# Designing a minibinder against GWN91_02670

A lone phenylalanine stands out among the leucines, methionines and lysines of this site on GWN91_02670, a bacterial nucleoid-associated protein. The site spans helices and loops, including a tail rich in glycine and proline, and the binder is an 88-residue miniprotein. All structures and effects on binding described here come from computation, not from experiment.

Target sequence: MFEKLKFLKDLKSQAGQLKEILANEEVEGLAAMGKVKVLMDGNQKVLEVNIDPELVSQRESLQMALAEAFNDAVEKVHNLMAEKLKEYGVPGGMDLPGM

Starting binder: SPSDEDSAAVVSVLSRLGFSDEDAREIVRAIQEAQGYANPEEVAEAALANPEVLALFGPDVDPEDIRDLFWFLALMYRVLEREKKKNQ

Each design mutates the baseline, the best binder so far, and is compared with it.

## Design 1: L75F

Problem: What does an aromatic ring in place of leucine do in the binder's helix 5?

Solution: L75F is predicted to be beneficial and becomes the baseline. The leucine lies against target L18 and M81, and phenylalanine keeps both while also reaching L85. The larger ring probably fills this hydrophobic patch more completely. Contacts shift in the binder's helix 1 too, where V13 and R16 now meet target F7.

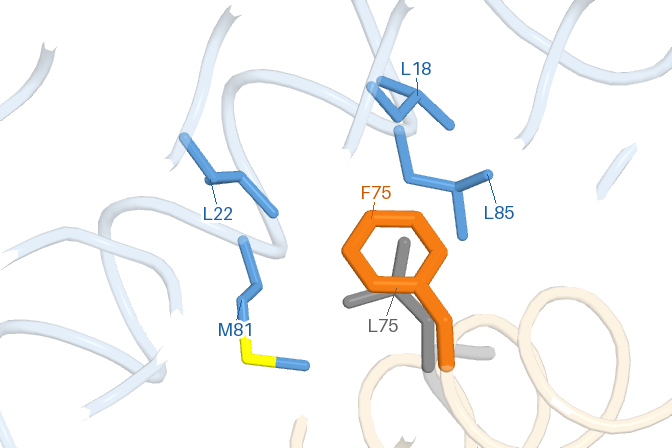
L75F beside target L18, L22, M81 and L85, with the old side chain gray, the new one orange and target residues blue. Only one of the repeated predictions is pictured each time, with dashes for its possible hydrogen bonds; a bond that most other predictions lack is treated as absent in the text.

## Design 2: E64D

Problem: Does shortening an acidic side chain in helix 5 matter?

Solution: E64D is predicted to be neutral, and the baseline stays. Glutamate and aspartate both only graze target K12. The charge is preserved and the position is peripheral, which may explain the indifference.

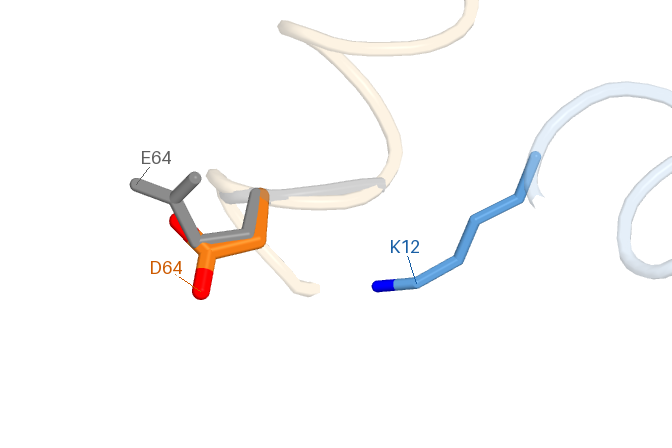
E64D near target K12.

## Design 3: R16L

Problem: How does helix 1 respond when arginine gives way to leucine?

Solution: R16L ranks worse and is dropped. The arginine rests against target F7, and leucine keeps that contact while adding M94, so lost packing at this position is not the explanation. Arginine's charge and hydrogen-bonding tip may suit the neighborhood better than a purely nonpolar group.

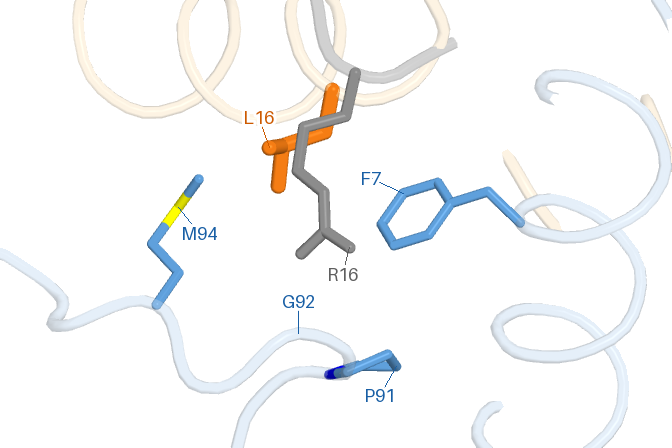
R16L with target F7, P91, G92 and M94.

## Design 4: D68N

Problem: What follows from exchanging an aspartate in helix 5 for its uncharged counterpart?

Solution: D68N is predicted to be deleterious, so aspartate stays. Binder D68 forms salt bridges with target K12 and K19. Asparagine touches K12 and A15 but cannot pair charges, and the bridge from binder D65 to K12 also disappears. These lysines appear to favor an acidic partner.

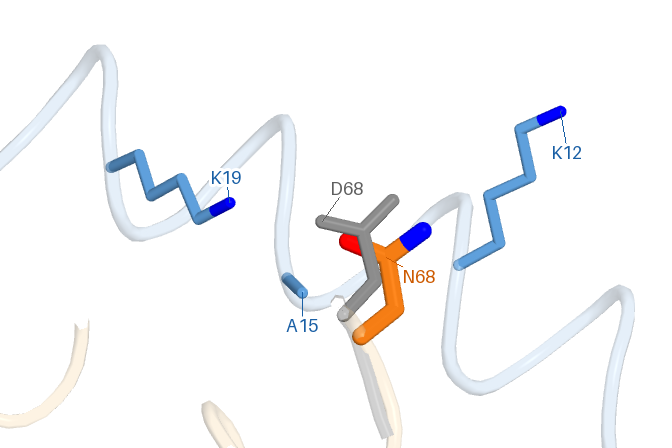
D68N with target K12, A15 and K19.

## Design 5: F75W

Problem: How does a still larger ring fare at binder position 75?

Solution: F75W ranks far worse, and phenylalanine is retained. Tryptophan keeps target M81 and picks up H78, but gives up L18 and L85. Binder V13 and R16 also lose target F7. The double ring seems too bulky for the space phenylalanine occupies, and may shift the whole binder.

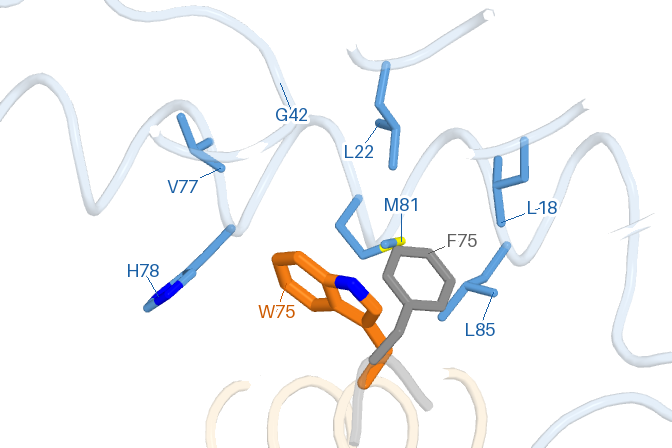
F75W amid target L18, L22, G42, V77, H78, M81 and L85.

## Design 6: A38N

Problem: What is the effect of replacing alanine with asparagine in a binder loop?

Solution: A38N ranks better and joins the baseline. Alanine makes a backbone hydrogen bond to target Q44, whereas asparagine has no consistent contact with the target. The contacts do not explain this improvement.

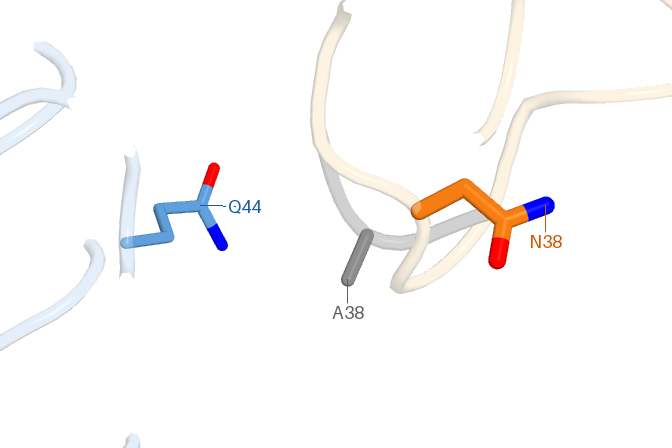
A38N near target Q44.

## Design 7: N87R

Problem: Does a long, basic side chain near the binder's C-terminus change anything?

Solution: The prediction for N87R is neutral, and it is not adopted. Asparagine brushes target G98, and arginine brushes P97 and G98. Neither engages the tail firmly, which probably leaves little to gain or lose.

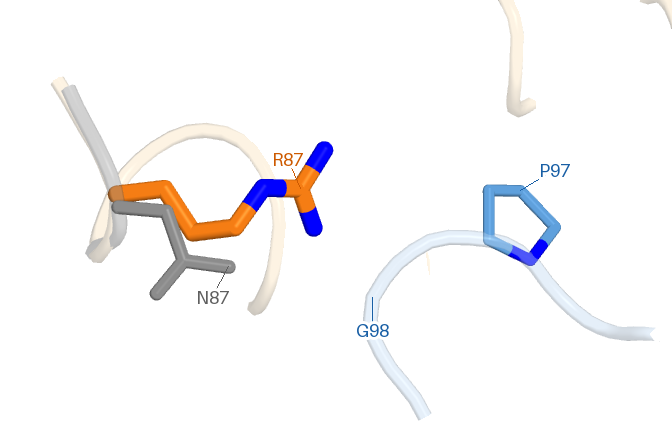
N87R near target P97 and G98.

## Design 8: N39S/V79P

Problem: What happens with a serine in the binder's loop and a proline in helix 5?

Solution: N39S/V79P is predicted to be strongly deleterious, and the baseline is unchanged. Serine keeps the asparagine's contact with target Q44. Valine, however, nestles among target M81, A82, L85 and M99, while proline merely skims H78. Proline also lacks the backbone hydrogen that a helix needs. That makes V79P the likelier cause, although the mutations are not tested apart.

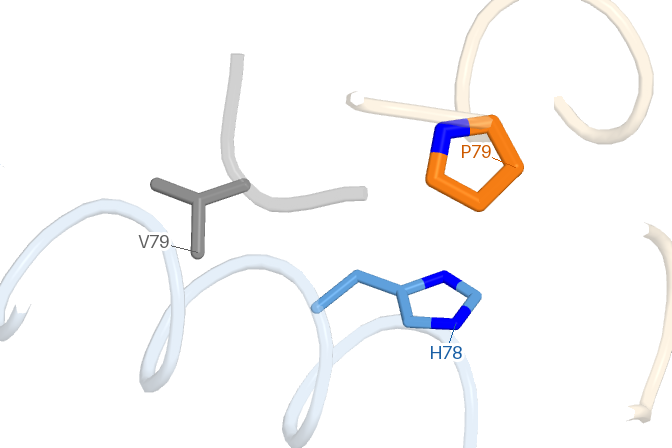
V79P near target H78, with the old binder laid onto the new pose.

## Design 9: K84L

Problem: How does leucine compare with lysine toward the end of helix 5?

Solution: K84L is predicted to be beneficial and is carried forward. Lysine has no lasting contact with the target, but leucine settles against target P97. Binder L80 also gains target L85, and binder R16 gains a hydrogen bond to the backbone of target G93. A nonpolar side chain plausibly gives the tail's proline ring a better surface to rest on.

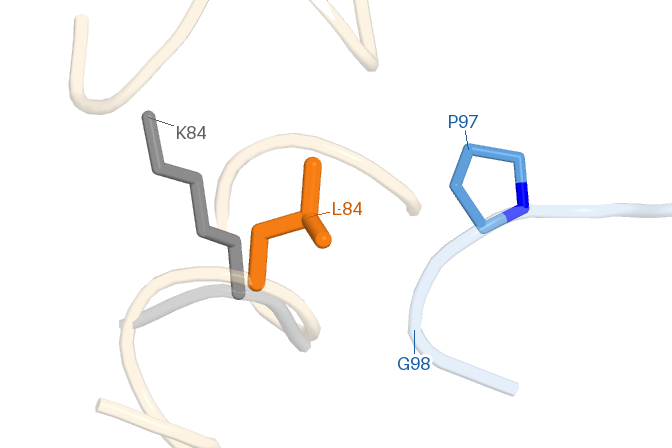
K84L with target P97 and G98.

## Design 10: F75Y/L84S

Problem: What comes of putting hydroxyl groups at binder positions 75 and 84?

Solution: F75Y/L84S ranks worse, so neither mutation is kept. Tyrosine preserves the ring's contacts in this baseline, with target L18, L22, M81 and L85, and adds a hydrogen bond to the M81 backbone. Serine loses the leucine's contact with target P97. That loss fits the result of K84L, but a cost for burying the tyrosine hydroxyl cannot be excluded.

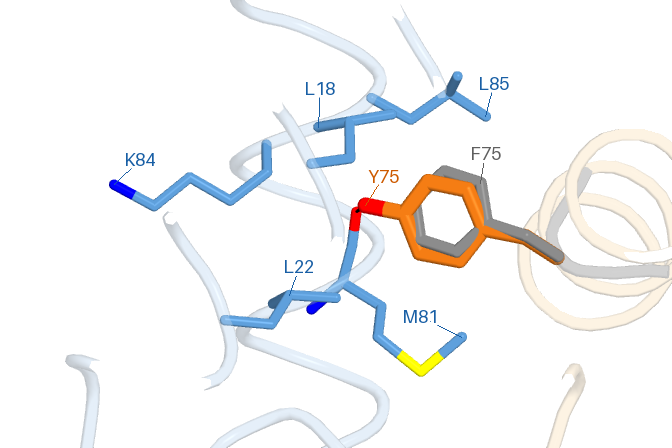
F75Y with target L18, L22, M81, K84 and L85.

## Design 11: L17Q/D68P

Problem: How does the binder take a glutamine in helix 1 together with a proline in helix 5?

Solution: L17Q/D68P ranks far worse and is discarded. Binder L17 touches target F7, L8 and L11, of which polar glutamine retains only F7. Proline stays against target K12 but forfeits the aspartate's salt bridge to K19, and may distort its helix. Either mutation could be costly, and their shares cannot be separated.

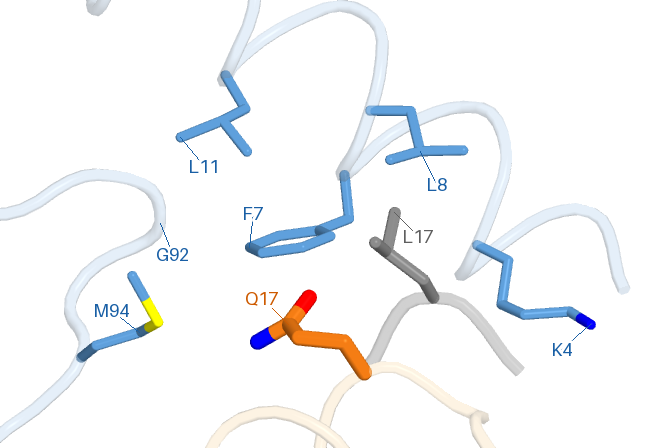
L17Q with target K4, F7, L8, L11, G92 and M94.

## Design 12: R16Q/R78Y

Problem: What if arginines in helices 1 and 5 become glutamine and tyrosine?

Solution: A strongly deleterious effect is predicted for R16Q/R78Y, and both arginines stay. In this baseline, binder R16 leans on target F7 and hydrogen-bonds to the backbone of P91 and G93, whereas glutamine only grazes M94. Binder R78 touches target M81 and hydrogen-bonds to H78, but tyrosine keeps just M81. The lost hydrogen bonds offer a plausible explanation, consistent with R16L, though neither mutation is isolated.

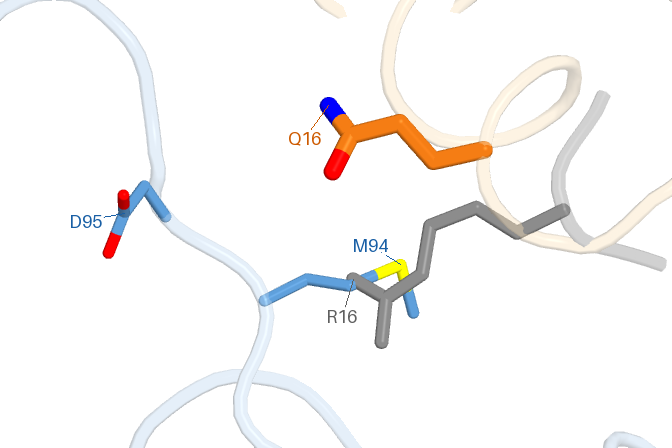
R16Q near target M94 and D95, with the old binder laid onto the new pose.

## Design 13: F75S

Problem: What does a small, polar residue do at binder position 75?

Solution: F75S ranks far worse, leaving the baseline as it is. Phenylalanine sits among target L18, L22, M81 and L85. With serine, the complex cannot be modelled reliably, so its contacts are unknown. Removing the ring presumably leaves this hydrophobic patch unfilled.

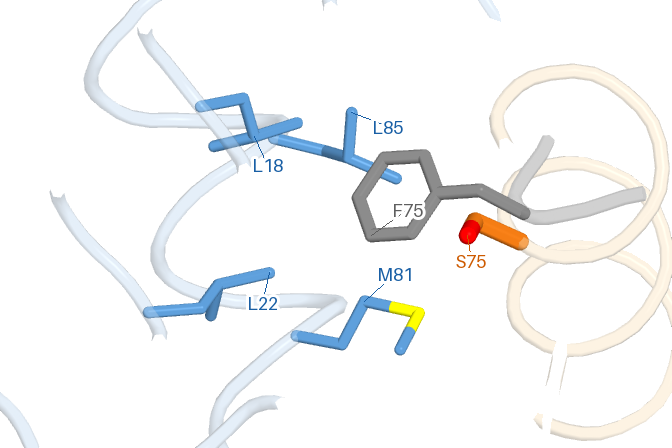
F75S with target L18, L22, M81 and L85.

## Design 14: Y37N/D65E

Problem: What results from an asparagine in the binder's loop and a longer acid in helix 5?

Solution: Y37N/D65E is predicted to be beneficial, and both mutations enter the baseline. Neither residue at position 37 touches the target consistently. At position 65, the aspartate's salt bridge and packing with target K12 give way to a backbone hydrogen bond with the same residue. Binder V13 also gains target L11. These changes do not clearly explain the gain, and neither mutation can be credited alone.

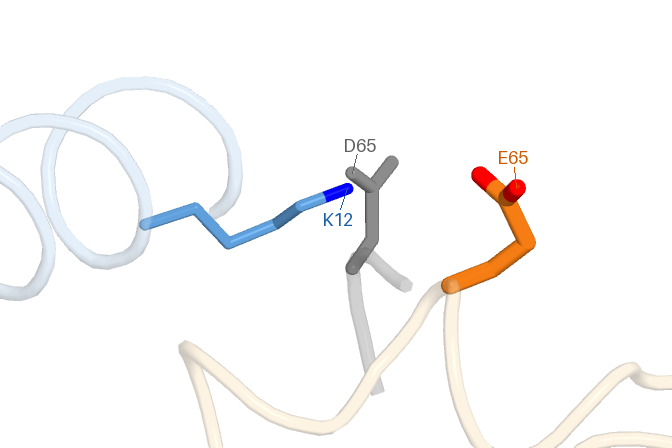
D65E beside target K12.

## Design 15: F72L

Problem: How does leucine compare with phenylalanine at position 72 of the binder's helix 5?

Solution: F72L ranks far worse and is set aside. The ring spans target L11 and L18 on a helix and V90 in the tail. Leucine keeps L11 and touches P91, but loses L18 and V90. Binder E5 and A9 also lose target P97. The smaller side chain seems less able to bridge helix and tail.

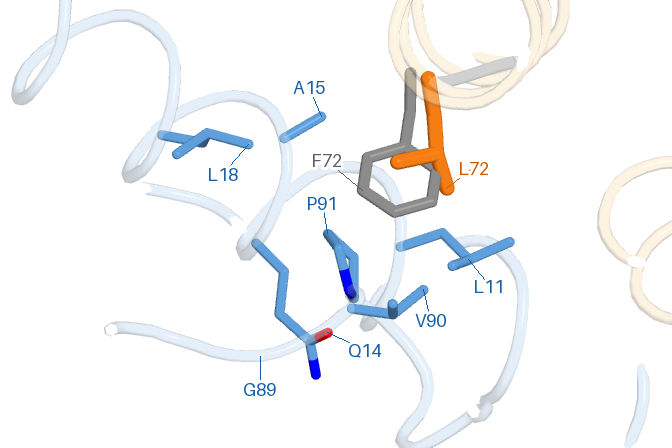
F72L among target L11, Q14, A15, L18, G89, V90 and P91.

## Design 16: A9P/F72L

Problem: What happens when the same leucine is paired with a proline in helix 1?

Solution: A9P/F72L is predicted to be deleterious, and the baseline holds. Proline keeps the alanine's contact with target P97 and adds L96. Leucine touches target L11, A15 and P91, again missing L18 and V90, while binder R16 loses its hydrogen bonds to the tail. The drop is smaller than with F72L alone, so A9P may compensate in part, but it is never tried by itself.

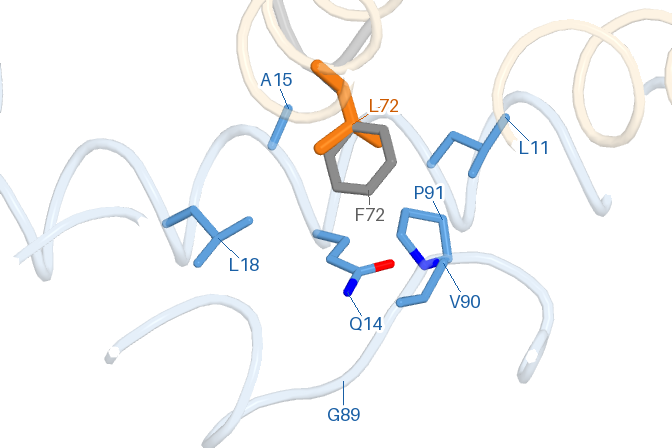
F72L, from the double mutant, among target L11, Q14, A15, L18, G89, V90 and P91.

## The resulting binder: Y37N/A38N/D65E/L75F/K84L

Design 14 is the best overall. It ranks far better than the starting binder, and its interface is predicted with confidence.

Final binder: SPSDEDSAAVVSVLSRLGFSDEDAREIVRAIQEAQGNNNPEEVAEAALANPEVLALFGPDVDPEEIRDLFWFLAFMYRVLERELKKNQ

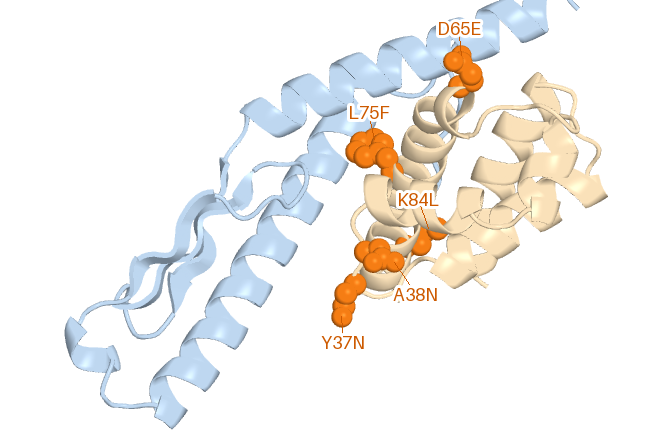
The final complex, with the target pale blue, the binder pale orange and side chains that differ from the start shown as orange spheres.

## What this target wants from a binder

The predictions favor a hydrophobic face on binder helix 5. Phenylalanine is the best residue tried at position 75, against target L18, M81 and L85, and it outranks leucine at position 72, between target L11, L18 and V90. Binder V79 and L80 extend this face toward the target's tail, and leucine at 84 covers target P97. Binder L69 and W71, though never varied, line the target's first helix, while V13 and L17 add nonpolar contacts around target F7 and L11.

Around this core, the predictions favor an acid at binder position 68, facing target K12 and K19, and arginine at 16, within reach of the tail's backbone. Arginine at 78, opposite target H78, has weaker support. The loop asparagines at 37 and 38 and the glutamate at 65 belong to the best design, for reasons that remain unclear.

The predictions argue against tryptophan or serine at binder position 75, leucine at 16 or 72, and removing the charge at 68. Prolines within helix 5 and polar residues at 17 or 84 also look unfavorable, although that evidence comes largely from paired mutations.